Client: Which surface of the target does the binder cover? The target is a tick transposon protein from Haemaphysalis longicornis, possibly just one domain of it.

Target sequence: MQTKDNTVTLPTHDQHFSALHDKIDDLENRSRRSNVLFFGVDDNEPSETWDATEGLVREFCASKLGITVDSVARAHRLGRFVRDKKRPIIAMFFNDREIEAILNKGPKLKNTPFSISRDYSLPVREKRRKLAHFKKSVAKEGDRCRLVFTKLFVNHDIYVWDTENECAVRLNSRDNVHAALTPASDTGE

Starting binder: MSEALIEEMESIVSKVERGIEKGNYINKREEVKKFLKLAKENGEEELTELLERLERIIENFIFFEAR

Here is the predicted structure of the unmutated complex.
Amino acid sequence: MQTKDNTVTLPTHDQHFSALHDKIDDLENRSRRSNVLFFGVDDNEPSETWDATEGLVREFCASKLGITVDSVARAHRLGRFVRDKKRPIIAMFFNDREIEAILNKGPKLKNTPFSISRDYSLPVREKRRKLAHFKKSVAKEGDRCRLVFTKLFVNHDIYVWDTENECAVRLNSRDNVHAALTPASDTGE
Amino acid sequence: MSEALIEEMESIVSKVERGIEKGNYINKREEVKKFLKLAKENGEEELTELLERLERIIENFIFFEAR
């Protein structure tokens, strides 16, 4: 039982604290915008230096994506070395166009043990995970689906994740959508 | 916990955002560190976590200031 994880405040205090959390999360994602994550790159050296990790990023981009990168500012592994695991690499690039070029080549990694992604804060990653799961419940074969930041697009419908109510919320103006209108359970009055 | 601490946190976050836009990080870092110490001394665990996040955010921007 952790202390104070359920500190009860009046609704007004909760709203202020939630807004602070959201603003800080926004600033965090802005600070992460220049980062790309690389997954599946062999991780055999506990003492791997940042210079060595940068070399792995350059080699990966060249050999797997066909891109000679020119603006790597730094690169290093995330977390503590664990035998038989491949820690993600986080790499910062000075050039936004280079970041977009790398990310656009992501589909080349389909059916490989490698993947790449943008660097998101934990709250954003959690919302994205929840929306990806929700997609399974609403997407039909043939639907066009894409997850952009914290919005899930399914054809013409736009969904966001409501953390307080633990449900997806439809934002389309054609539809008076509310969390209570989800297909799963009671609609609440 | 107090409305005064929430208001001070709102003020510091706003100052950090403006500092990021203007490239003026150093004074904001020190202000965050001072408030972090106060939050820890008062046992404000949730504010402490947010201030630690804010400190890391500032460090990331300071690293890339020369861009």
């Amino acid at each position: 039982m952790q202390t104070k994880d359920n500190t009860v405040t009046l609704p007004t205090h909760d709203q202020h604290f939630s807004a602070l959390h959201d603003k800080i999360d926004d600033l965090e994602n802005r600070s992460r915008r220049s980062n790309v994550l690389f997954f599946g790159v062999d991780d055999n050296e506990p003492s791997e230096t940042w210079d060595a990790t940068e070399g792995l990023v350059r080699e990966f981009c060249a050999s797997k994506l066909g891109i000679t990168v020119d603006s790597v500012a730094r690169a290093h592994r995330l977390g503590r070395f664990v035998r038989d695991k491949k820690r993600p690499i986080i790499a910062m690039f000075f050039n936004d166009r280079e970041i977009e070029a790398i990310l656009n080549k992501g589909p080349k990694l389909k059916n490989t043990p490698f993947s790449i992604s943008r660097d998101y804060s934990l709250p954003v990653r959690e919302k994205r995970r929840k929306l990806a799961h929700f997609k399974k419940s609403v997407a039909k074969e043939g639907d066009r689906c894409r997850l952009v930041f914290t919005k899930l697009f399914v054809n013409h419908d736009i969904y966001v994740w409501d953390t307080e109510n633990e449900c997806a919320v439809r934002l389309n103006s054609r539809d008076n959508v509310h969390a209570a209108l989800t297909p799963a359970s009671d609609t609440g009055e | 916990m107090s409305e005064a601490l929430i208001e001070e946190m709102e003020s510091i976050v706003s100052k950090v955002e403006r500092g990021i836009e203007k490239g003026n990080y150093i004074n904001k870092r020190e202000e965050v560190k001072k408030f972090l110490k106060l939050a820890k001394e008062n046992g404000e665990e949730e504010l402490t976590e947010l201030l630690e996040r804010l400190e890391r955010i500032i460090e990331n921007f300071i690293f890339f200031e020369a861009r």

Consultant: Mostly a helical stretch from target His13 to Ser31, plus a patch formed by Arg74, Met92 and Phe94. The binder meets these with its first and third helices and its tail. All the structures here are models, and every binding outcome is predicted from them, with nothing measured.

Client: The starting binder is our template, and the first candidate carries E17Q, E21D, E46Q and I57L. Binder Glu17 pairs with target Lys23 and Arg30, Glu21 grazes Arg30, Glu46 rests on Phe17, and Ile57 on Ile24, Leu27 and Glu28. Do these replacements leave binding intact?

Consultant: No, they severely impair predicted binding. Gln17 trades its salt bridges for a hydrogen bond to Lys23, Asp21 pairs with Arg30, and Gln46 stays on Phe17. Leu57 loses Ile24, so poorer packing may contribute, but no single replacement can be blamed.

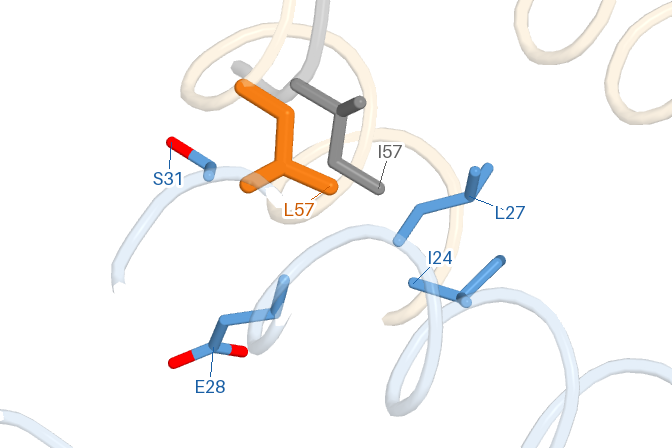
I57L near target Ile24, Leu27, Glu28 and Ser31, with the old side chain gray, the new one orange and target residues blue. Here and below, any dashes link polar atoms that lie close in one sampled model; the discussion ignores those that don't recur across predictions.

Client: Next come I6V, E17N, E46F and L47M. Binder Ile6, in the first helix, touches target His13 and His16, while Leu47, beside Glu46, just reaches Phe17. Does this set weaken or strengthen the grip?

Consultant: It weakens it, in the model. Val6 keeps only His16, and Asn17 hydrogen-bonds to Arg30 without a salt bridge. Phe46 touches Phe17, but binder Met47 and Leu50 both lose it. Disturbed packing around that ring is one possible cause.

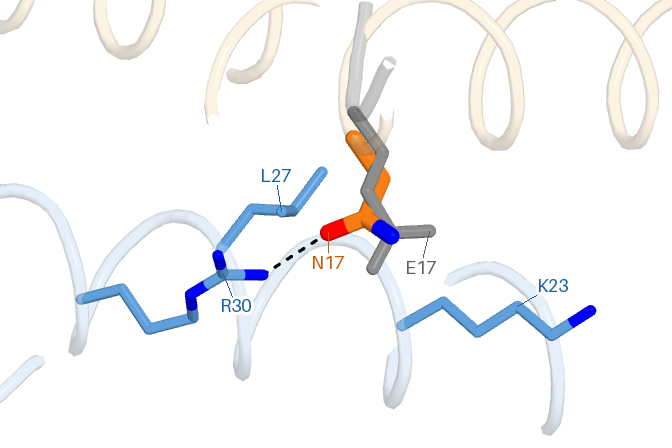
E17N with target Lys23, Leu27 and Arg30.

Client: Consider E46A, L54M, F61H and F63E, all in the third helix. Binder Leu54 brushes target Leu27, Phe61 lies against Arg30 and Ser31, and Phe63 against Arg74 and Met92. Is the combination favourable or unfavourable?

Consultant: Strongly unfavourable, by prediction. Ala46 still touches Phe17, Met54 reaches Ile24, and Glu63 forms a salt bridge with Arg74, but His61 has no steady contact. Losing the packing at 61 could matter, though this candidate doesn't isolate it.

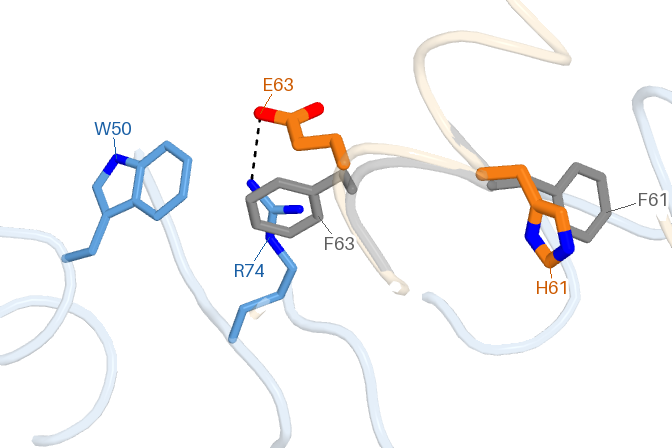
F63E and F61H with target Trp50 and Arg74, the old binder laid onto the new pose.

Client: Is F63L alone, replacing the ring on target Arg74 and Met92, likely to strengthen binding?

Consultant: No, it is predicted to be neutral. Leu63 only skims Arg74, which suggests that the ring's packing adds little.

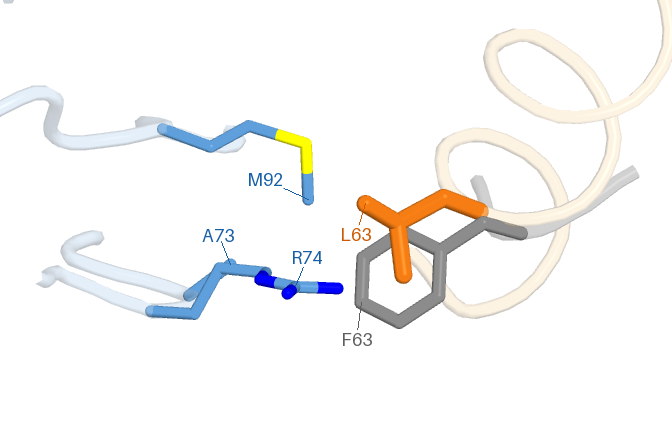
F63L with target Ala73, Arg74 and Met92.

Client: Binder Arg53, in the third helix, hydrogen-bonds to target His21, touches Ile24, and forms salt bridges with Asp25 and Glu28. Up, down or flat after R53Y?

Consultant: Predicted binding goes sharply down. Tyr53 still touches Ile24 and hydrogen-bonds to both acids, so the contacts alone don't explain so large a fall. A bulky, rigid ring may fit poorly here.

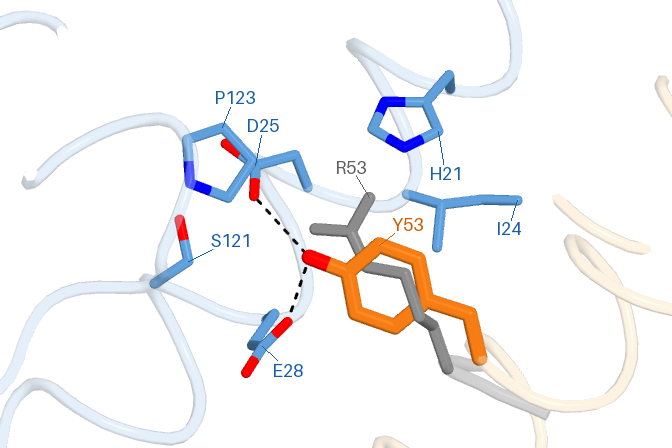
R53Y with target His21, Ile24, Asp25 and Glu28.

Client: Binder Glu17 lies on target Leu27 and pairs with Lys23 and Arg30, but also sits near the like-charged Asp26. Does E17Q by itself leave binding intact?

Consultant: Yes, predicted binding is essentially untouched. Gln17 keeps Leu27 and hydrogen-bonds to Lys23. Relief from repulsion by Asp26 may offset the lost salt bridges. This replacement alone therefore doesn't account for the first candidate's drop.

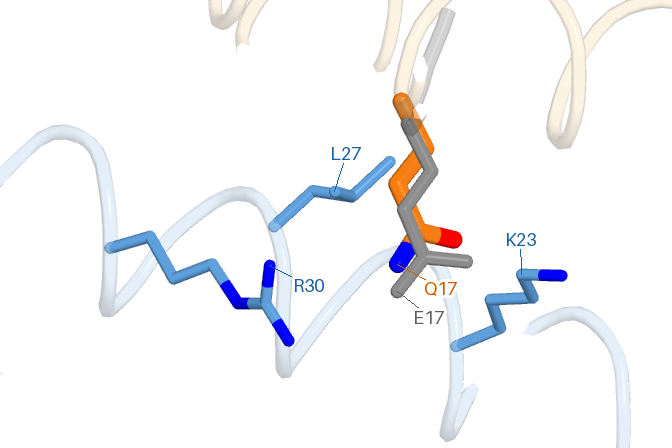
E17Q with target Lys23, Leu27 and Arg30.

Client: Does I6V alone, shortening the side chain on target His13 and His16, weaken or strengthen the grip?

Consultant: Neither, the modelled grip is essentially unchanged. Val6 keeps His16 and gives up His13, a contact that seems dispensable.

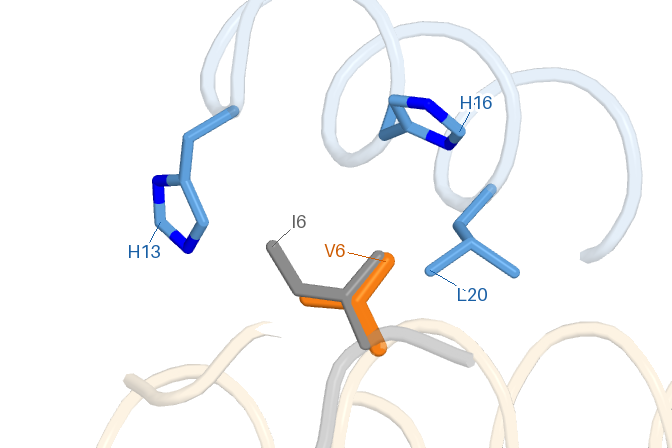
I6V with target His13, His16 and Leu20.

Client: Binder Leu54 has only that glancing contact with target Leu27. Is L54M favourable or unfavourable?

Consultant: Neither, it looks neutral in the prediction. The longer, flexible Met54 settles against Ile24 and Leu27. Perhaps the added packing only repays the cost of holding it still.

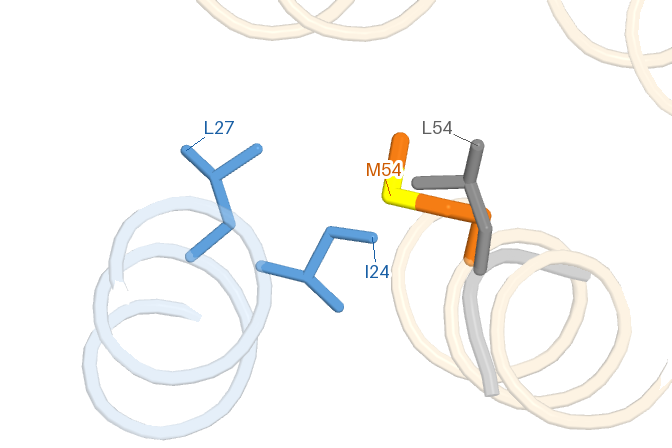
L54M with target Ile24 and Leu27.

Client: Binder Leu50, in the third helix, sits against target Phe17, His21 and Ile24. Is L50W likely to strengthen binding?

Consultant: No, the model has it about neutral. Trp50 keeps those partners and adds Leu20, which also gains binder Val13 but loses Glu10. There seems to be room for a large ring, but no reward for it.

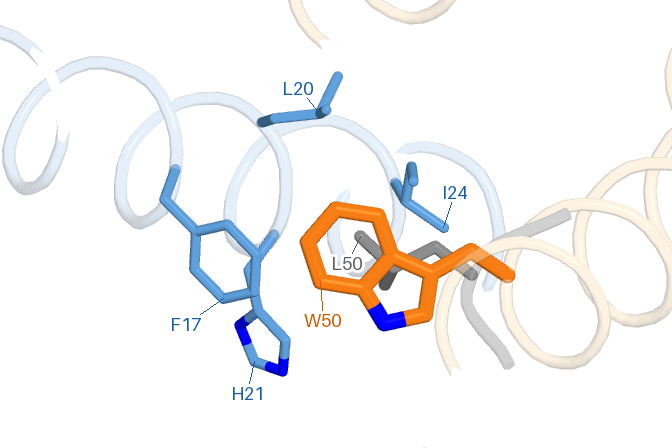
L50W with target Phe17, Leu20, His21 and Ile24.

Client: Now take E17A, E21D, L50A and R67M. The first three involve the contacts already described on the target helix, while the binder's terminal Arg67 lies on target Phe94 and hydrogen-bonds to its backbone. Up, down or flat?

Consultant: Flat, as computed. Ala17 keeps only Leu27, Ala50 barely reaches Phe17 and Ile24, and Met67 rests on Ala73 and Phe94. Asp21 gains a salt bridge with Arg30, perhaps standing in for Glu17. Losses and gains could be cancelling.

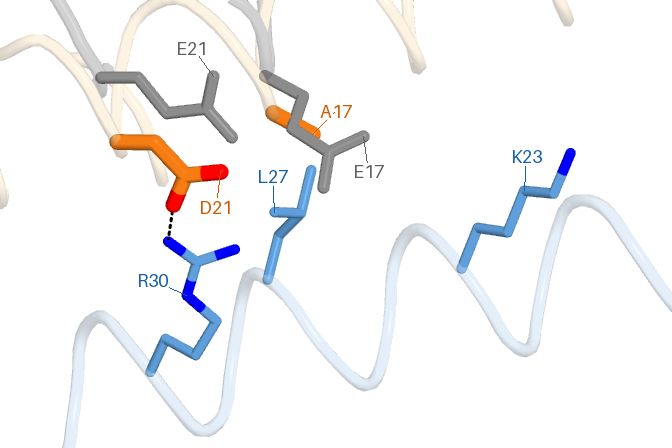
E17A and E21D with target Lys23, Leu27 and Arg30.

Client: The template is still the starting binder, with Phe63 on target Arg74 and Met92. Does F63T leave binding intact?

Consultant: Yes, it is expected to be essentially untouched. The small, polar Thr63 hardly meets Arg74, so this position apparently needs neither bulk nor a strongly hydrophobic group.

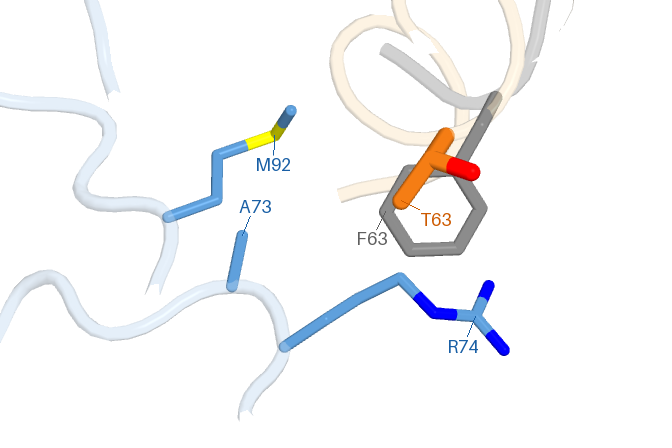
F63T with target Ala73, Arg74 and Met92.

Client: Back to binder Arg53 and its contacts with target His21, Ile24, Asp25 and Glu28. Does R53Q weaken or strengthen the grip?

Consultant: It strengthens the predicted grip, and this candidate becomes the template. Gln53 keeps Ile24 and hydrogen-bonds to Glu28, losing His21 and both salt bridges. Exposed salt bridges often yield little, because the charges must shed water to pair, and a shorter side chain may fit more easily. Tyrosine and glutamine are both uncharged, so their opposite outcomes point toward size and shape.

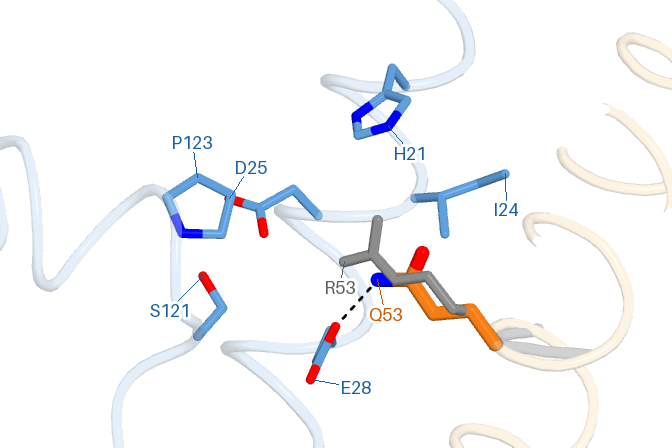
R53Q with target His21, Ile24, Asp25 and Glu28.

Client: With Gln53 carried forward, is F63I favourable or unfavourable? It again replaces the ring on target Arg74 and Met92.

Consultant: Neither, the prediction is neutral. Ile63 makes only faint contact with Arg74, Met92 and Phe94. As with leucine and threonine, close packing here seems optional.

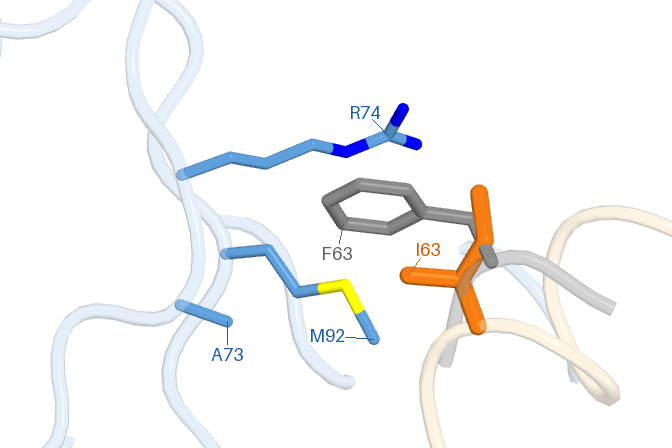
F63I with target Ala73, Arg74 and Met92.

Client: Next are I6F, M9A, L38I and F64K. Binder Ile6 touches target His13 and His16, Met9 touches Leu20, and Phe64 now lies on Met92 and Phe94. Leu38, in the second helix, has no steady target contact. Are these likely to strengthen binding?

Consultant: Yes, the model favours them, and all four join Gln53 in the template. Phe6 spreads over His16, Phe17 and Leu20, plausibly filling space left by Ala9, which barely reaches Leu20. Ile38 stays off the target, and binder Glu10 loses its hydrogen bond to His16.

Lys64 keeps Met92 and Phe94, and adds a hydrogen bond to Ser34 and a salt bridge with Asp96. Lysine's hydrocarbon stem and charged tip suit such a mixed patch. Either end of the interface could supply the gain, since the replacements come together.

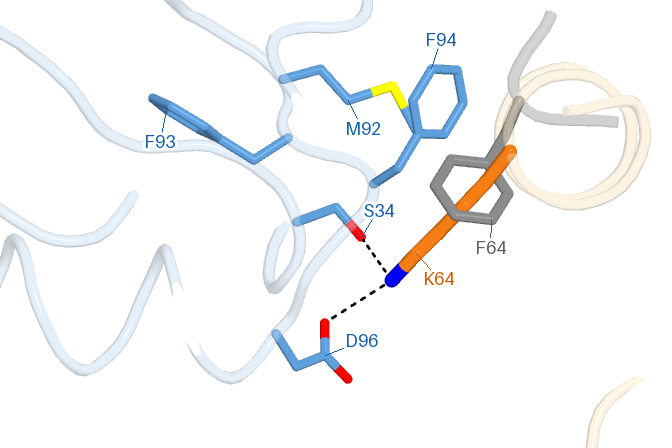
F64K with target Ser34, Met92, Phe94 and Asp96.

Client: On that template, take V13T, F61V, F63Y and K64R. Binder Val13 touches target Leu20, Lys23 and Ile24, Phe61 touches Arg30 and Ser31, and Phe63 touches Arg74 and Met92. Lys64 is as you describe. Up, down or flat?

Consultant: Down, in the prediction, so the template stays. Thr13 keeps the same neighbours, Val61 only grazes Ser31, and Tyr63 keeps Arg74 but not Met92. Arg64 holds Met92, loses Ser34, Phe94 and Asp96, and lies near the like-charged target Arg33.

Elsewhere, binder Glu21 loses a salt bridge to Arg30 and Asn60 its hydrogen bond to Arg74, and new polar contacts along the target helix evidently don't compensate. Positions 61 and 64 are plausible culprits, but neither is isolated.

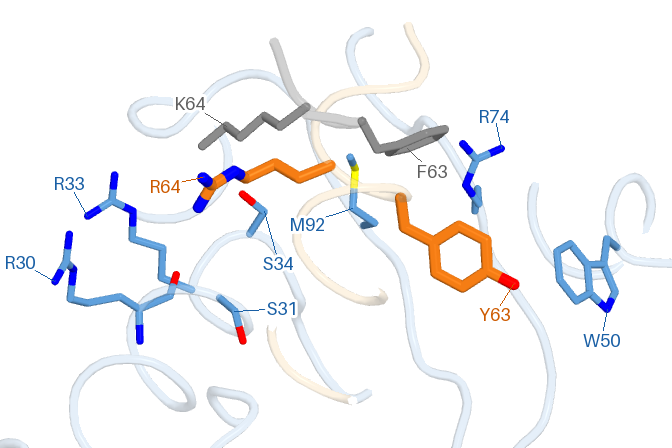
K64R and F63Y with target Arg33, Ser34, Arg74 and Met92.

Client: Which design is best overall?

Consultant: The one carrying I6F, M9A, L38I, R53Q and F64K. It is predicted to bind better than the start, and its interface is modelled with confidence.

Final binder: MSEALFEEAESIVSKVERGIEKGNYINKREEVKKFLKIAKENGEEELTELLEQLERIIENFIFKEAR

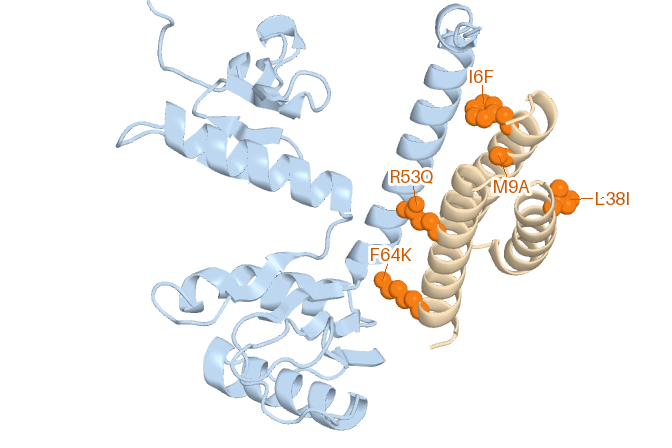
The final complex, with the target pale blue, the binder pale orange and side chains that differ from the start as orange spheres.

Client: What does this target want from a binder?

Consultant: The predictions favour hydrophobic cover along target Phe17, Leu20, Ile24 and Leu27, supplied by binder Phe6, Val13, Leu50 and Ile57. They favour a modest, neutral, polar side chain at 53, where glutamine is the only replacement that improves the design on its own. The best design also has acidic binder residues at 17 and 21 facing target Arg30, Asn60 bonded to Arg74, and Lys64 reaching across Met92 and Phe94 to Asp96, although Phe6 and Lys64 are supported only as part of a group.

Binder positions 17, 50, 54 and 63 look tolerant, and extra contact at 50 or 54 brings no predicted gain. The clearest thing to avoid is tyrosine at 53. More tentatively, the predictions favour keeping Glu46, Ile57, Phe61 and Lys64, since every candidate that replaces one of them fares worse, though always alongside other replacements.